Q: What is the target, and where does the antibody sit on it?

A: It is a helix-turn-helix transcriptional regulator from Solirubrobacterales, possibly just one domain. The antibody Fv covers parts of its helices and their connecting loops. All structures here, and all judgments of whether binding rises, falls or holds, are computed rather than measured.

Q: The target sequence is MDAKFQLAANLRRLRKERCWSQEMLAHFAGLHPTEVSRLERGLREPRLRTVMQVAAALKVPVQELIAPPEVVPEPEPVG

The starting design is VH: EVQLVESGGGLVQPGGSLRLSCAASGFTISSNAMTWVRQAPGKGLEWVSVILSSGSTNYADSVKGRFTISRHNSKNTLFLQMNSLRAEDTAVYYCARMGDHPILDVWGQGTTVTVSS VL: DIQMTQSPSSLSASVGDRVTITCRASQSISKNLNWYQQKPGKAPKLLIFAASTLQTGAPSRFSGSGSGTDFTLTISSLQPEDFATYYCQQVNPFMELTFGQGTKLEIK

Which residues meet?

A: Numbering is sequential along each chain. HC and LC mark the antibody's heavy and light chains; unmarked residues are the target's. HC Met98, HC His101 and HC Pro102 gather around Cys19, while the LC loops meet Arg18, Trp20, Met24, His27, Phe28 and Lys59.

Q: What does HC Asp100→Glu do?

A: This variant is expected to be a stronger binder and becomes the working design. In CDR-H3, the aspartate only grazes Cys19, whereas glutamate packs against Ser21. The charge is unchanged, so the extra reach probably helps.

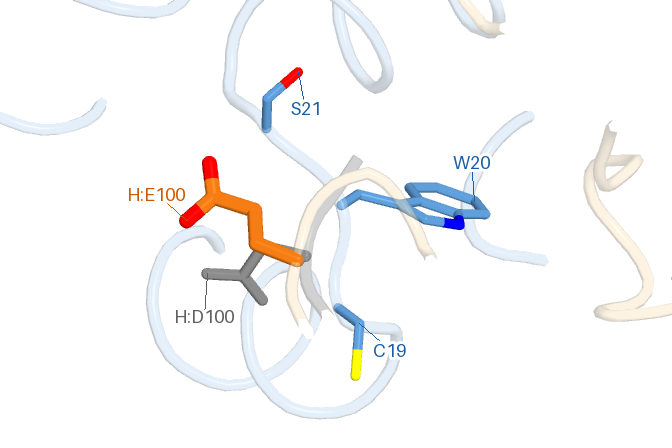
HC Asp100→Glu near Cys19, Trp20 and Ser21, with the old side chain gray, the new one orange and target residues blue. In every panel, a dashed line is a polar contact in that particular model; a bond that most other predictions lack is treated as absent in the text.

Q: And HC Leu52→Trp with LC Pro93→Thr?

A: The pair is expected to give a much weaker binder. HC Leu52 in CDR-H2 rests on Arg18, and LC Pro93 in CDR-L3 on Trp20 and Phe28. The variant has no reliable placement, so neither edit can be singled out.

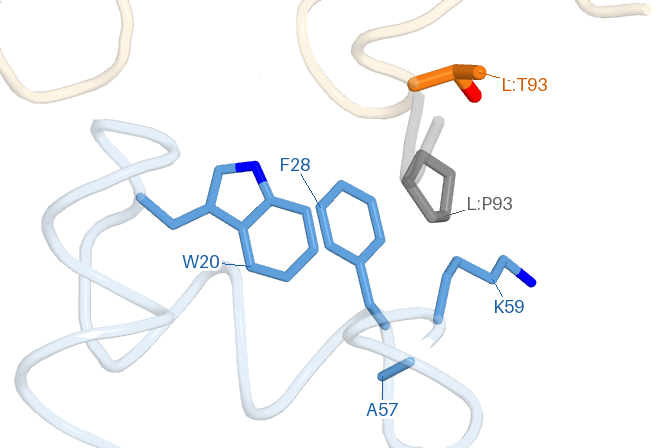
LC Pro93→Thr, overlaid on the earlier pose, with Trp20, Phe28, Ala57 and Lys59.

Q: What about HC Pro102→Arg?

A: A weaker binder is expected. Proline packs against Cys19, Trp20 and Met24. Arginine keeps Cys19 and hydrogen-bonds to the backbones of Arg18 and Cys19, but gives up the other two residues. Neighboring contacts also shift, and LC Ser28 loses a hydrogen bond to His27. The nonpolar patch seems to suit a compact ring better than a long, charged chain.

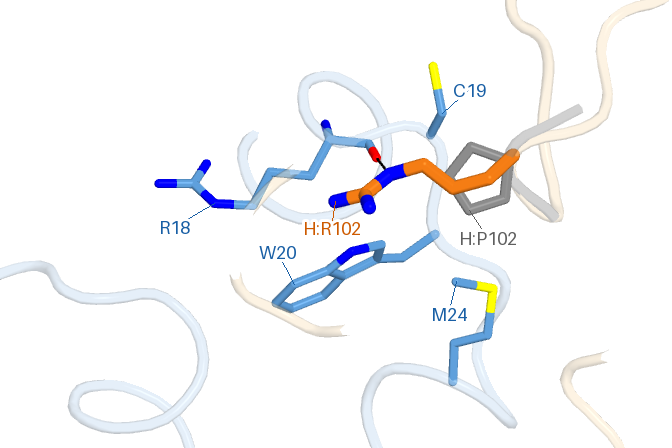
HC Pro102→Arg with Arg18, Cys19, Trp20 and Met24.

Q: How do LC Ile29→Tyr and LC Pro93→Ser fare together?

A: The variant is expected to bind about as well, and the working design stays. Tyrosine in CDR-L1 skims His27, as isoleucine does, and also Phe28. Serine preserves the packing on Trp20 and Phe28 and adds a hydrogen bond to Lys59, so proline appears replaceable, at least in this pairing.

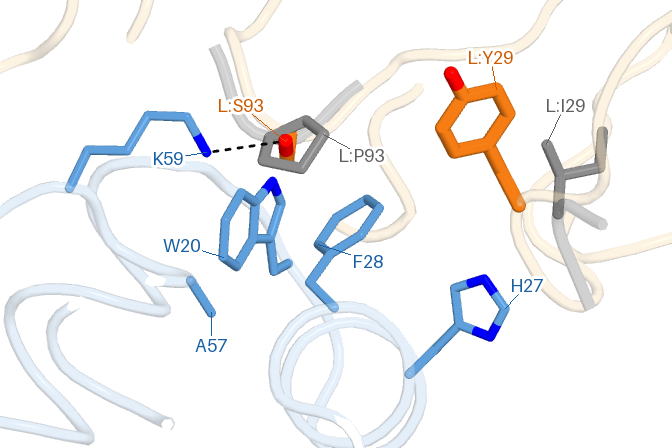
LC Ile29→Tyr and LC Pro93→Ser with Trp20, His27, Phe28, Ala57 and Lys59.

Q: What of LC Val91→Phe with LC Phe94→Ile?

A: That is expected to be a far weaker binder. In CDR-L3, the valine lightly touches Met24 and Phe28, and the phenylalanine lies against Lys59. No dependable pose emerges for the variant. Crowding at the first position or loss of the ring at the second could be responsible.

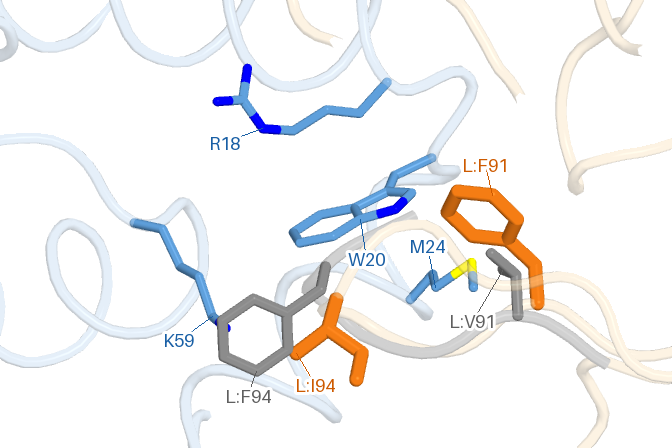
LC Val91→Phe and LC Phe94→Ile with Arg18, Trp20, Met24 and Lys59.

Q: And HC Ala33→Leu plus HC Gly99→Ile?

A: Together they are expected to make a weaker binder. Alanine in CDR-H1 just brushes Glu17 and Cys19, while leucine packs on Arg18 and Cys19. Isoleucine, like glycine, hardly reaches Cys19. The contacts don't explain the decline, though added bulk might strain the loops.

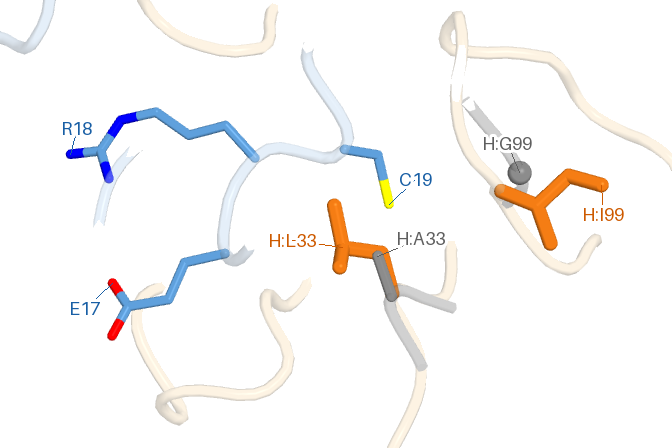
HC Ala33→Leu and HC Gly99→Ile with Glu17, Arg18 and Cys19.

Q: What happens with LC Pro93→Phe alone?

A: It is expected to be a much weaker binder. Proline's fit against Trp20 and Phe28 gives way to a complex with no trustworthy pose. Since serine is accommodated here, the large ring probably lacks room.

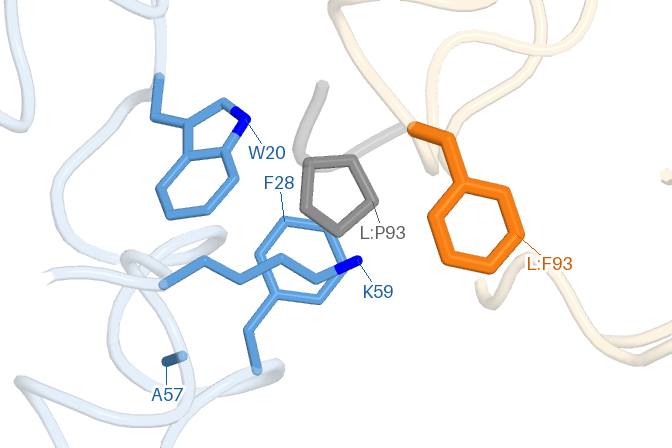
LC Pro93→Phe with Trp20, Phe28, Ala57 and Lys59.

Q: How about LC Ser30→Lys?

A: The expectation is a weaker binder. Both side chains pack on His27, but with lysine the hydrogen bond from the LC Ser28 backbone to His27 disappears. The longer chain may disturb how CDR-L1 sits.

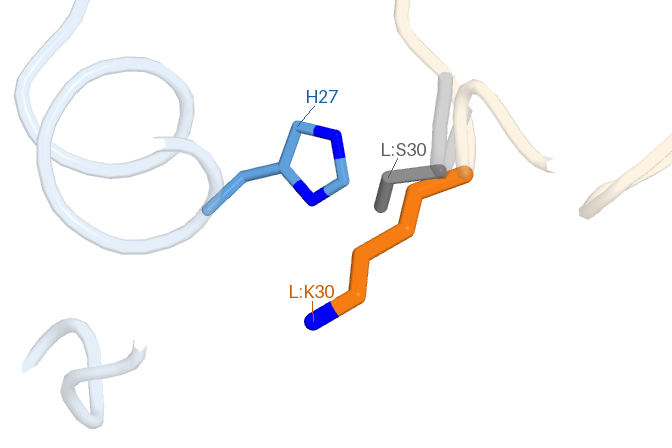
LC Ser30→Lys with His27.

Q: And its neighbor, LC Ile29→Val?

A: An equally strong binder is expected, more or less, and the edit is not kept. Both residues make only glancing contact with His27, so trimming one carbon presumably matters little.

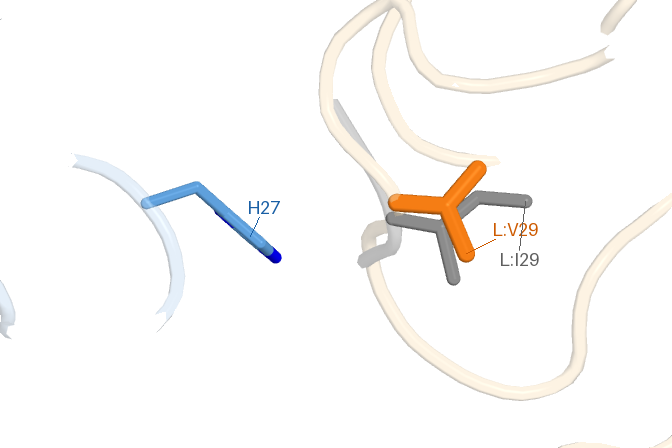
LC Ile29→Val with His27.

Q: What does LC Ser30→Tyr do alongside LC Val91→Met?

A: This is expected to be a far weaker binder. The serine packs on His27 and the valine skims Met24 and Phe28, but the variant cannot be placed with confidence. Both edits add bulk, and either might prevent a close approach.

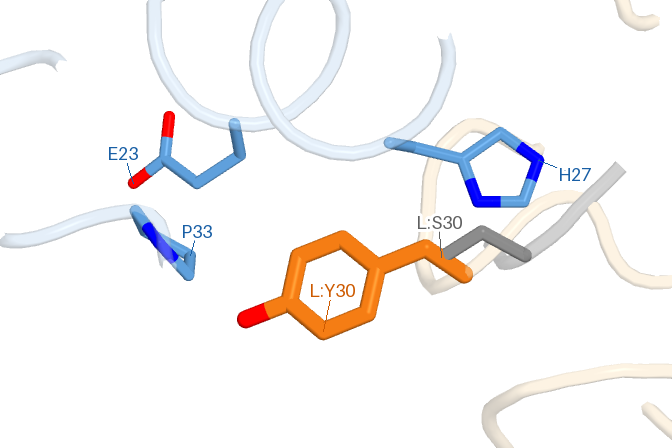
LC Ser30→Tyr with Glu23, His27 and Pro33.

Q: What about HC Ser56→Arg?

A: It is expected to be a stronger binder and is carried forward. Serine in CDR-H2 has no lasting target contact. Arginine comes near Arg18, a like charge that cannot account for the gain. However, HC Leu52 now packs on Glu17, HC Ser54 hydrogen-bonds to it, and LC Phe94 meets Gly79. The benefit may come from the loop settling against Glu17.

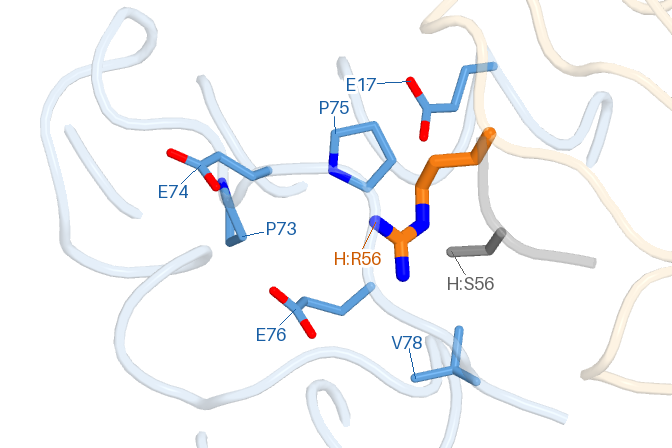
HC Ser56→Arg with Glu17, Pro73, Glu74, Pro75, Glu76 and Val78.

Q: And HC Ser54→Glu?

A: Here a weaker binder is expected. Serine's hydrogen bond to Glu17 is replaced by packing on Arg13 and Glu17 and a salt bridge to Arg13. That also puts two negative charges close together, and repulsion from Glu17 may outweigh the bridge.

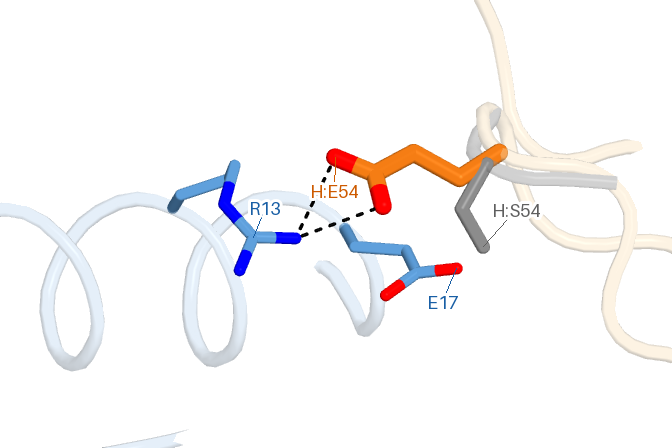
HC Ser54→Glu with Arg13 and Glu17.

Q: How does HC Ser53→Gly with LC Ser30→Gly turn out?

A: The variant is expected to be a weaker binder. HC position 53 loses its faint touch on Glu17, and LC position 30 goes from packing on His27 to grazing it. HC Leu52 also leaves Arg18. Lost packing or looser loops could explain this, with neither edit isolated.

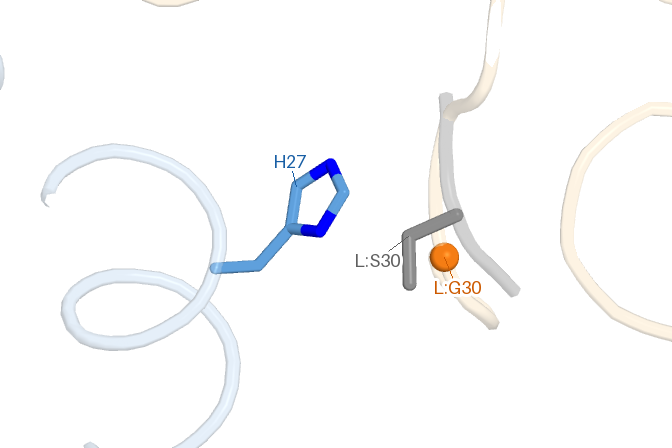
LC Ser30→Gly with His27.

Q: What about HC Ser54→Gly with HC Met98→Leu?

A: This pair is expected to give a stronger binder, and both edits join the working design. Glycine gives up the hydrogen bond to Glu17, and leucine only brushes Cys19, as methionine does by now. HC Leu52 also loses its packing on Glu17. These contacts don't explain the gain, and the credit cannot be divided.

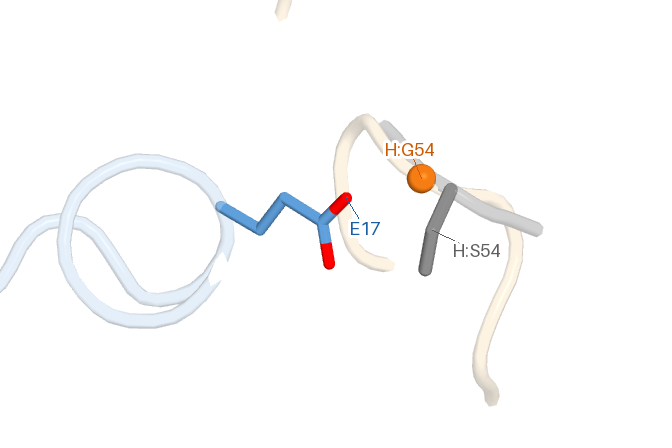
HC Ser54→Gly with Glu17.

Q: And LC Asn92→Ile?

A: A much weaker binder is expected. Asparagine in CDR-L3 scarcely touches Trp20 and Phe28, while isoleucine packs on both. Yet HC Pro102 loses Cys19 and Trp20, and LC Met95 loses Arg18. The branched side chain seems to gain its own contacts by displacing more valuable ones.

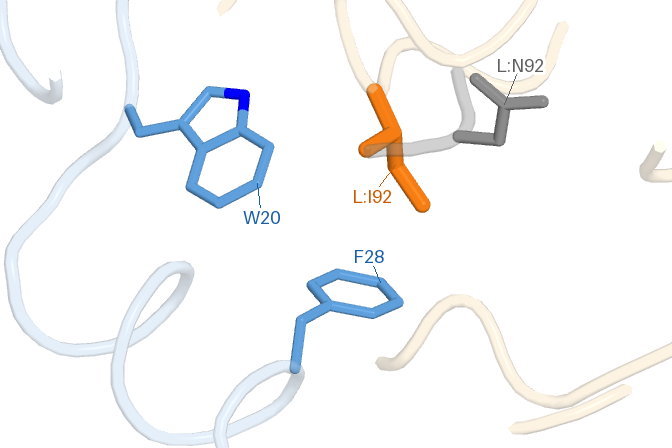
LC Asn92→Ile with Trp20 and Phe28, the old binder overlaid on the new pose.

Q: What comes of HC Pro102→Met with LC Pro93→Leu?

A: That variant is expected to be a far weaker binder. Methionine keeps proline's packing on Cys19, Trp20 and Met24 and adds a backbone hydrogen bond to Cys19. Leucine extends from Phe28 to Trp20 and Lys59, but LC Asn32 loses Met24. The contacts hardly explain so large a drop; extra bulk or lost loop rigidity might.

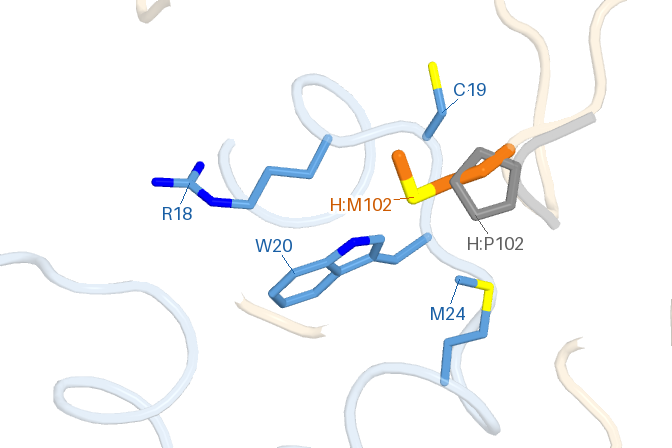
HC Pro102→Met with Arg18, Cys19, Trp20 and Met24.

Q: And HC Gly99→Ser?

A: It is expected to be a comparable binder, so glycine stays. Both residues sit at the edge of contact with Cys19, and a small side chain appears tolerable.

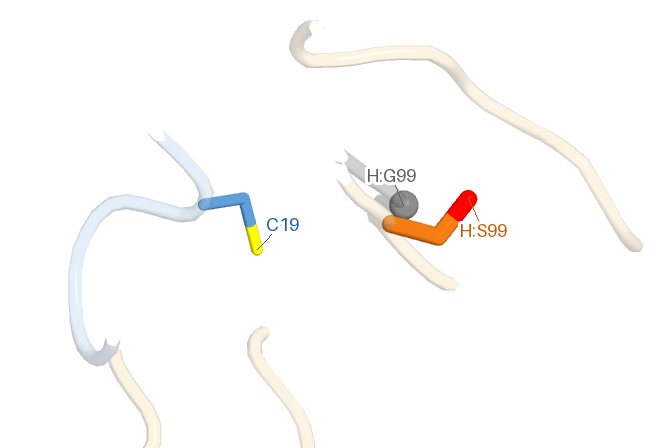
HC Gly99→Ser with Cys19.

Q: Which design is best overall?

A: The one combining HC Ser54→Gly, HC Ser56→Arg, HC Met98→Leu and HC Asp100→Glu is expected to be a far stronger binder than the start. In its confidently predicted interface, HC Arg56 forms salt bridges with Glu17 and Glu64, despite lying near Arg13 and Arg18.

Its sequence is VH: EVQLVESGGGLVQPGGSLRLSCAASGFTISSNAMTWVRQAPGKGLEWVSVILSGGRTNYADSVKGRFTISRHNSKNTLFLQMNSLRAEDTAVYYCARLGEHPILDVWGQGTTVTVSS VL: DIQMTQSPSSLSASVGDRVTITCRASQSISKNLNWYQQKPGKAPKLLIFAASTLQTGAPSRFSGSGSGTDFTLTISSLQPEDFATYYCQQVNPFMELTFGQGTKLEIK

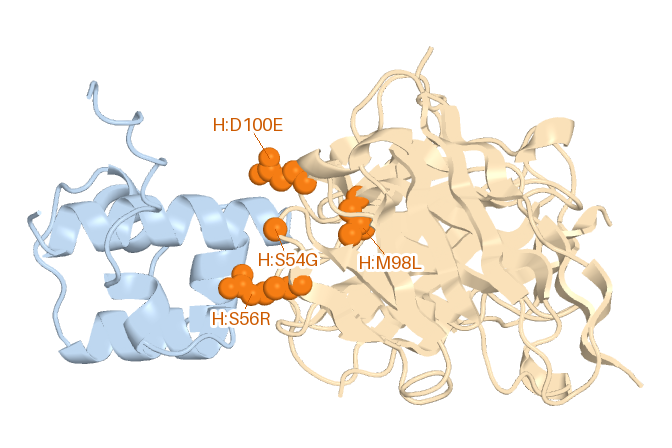
The whole final complex, target pale blue and binder pale orange, with side chains that differ from the start as orange spheres.

Q: So what does this target want from a binder?

A: The predictions favor compact packing at the center: HC Pro102 on Cys19, Trp20 and Met24, beside the backbone hydrogen bond from HC His101 to Cys19, and a small residue at LC position 93 against Phe28. Around these, they favor keeping LC Ser30 on His27, LC Asn32 on Met24, LC Phe94 on Lys59, and the nonpolar HC Leu52 and LC Met95 on Arg18. Longer charged side chains suit two spots, with HC Glu100 reaching Ser21 and HC Arg56 reaching Glu17 and Glu64.

They disfavor an acid at HC position 54 beside Glu17, long replacements for HC Pro102 or LC Ser30, and bulky nonpolar residues at LC positions 92 and 93, and possibly 91. A new contact is a poor trade when it unsettles the existing packing.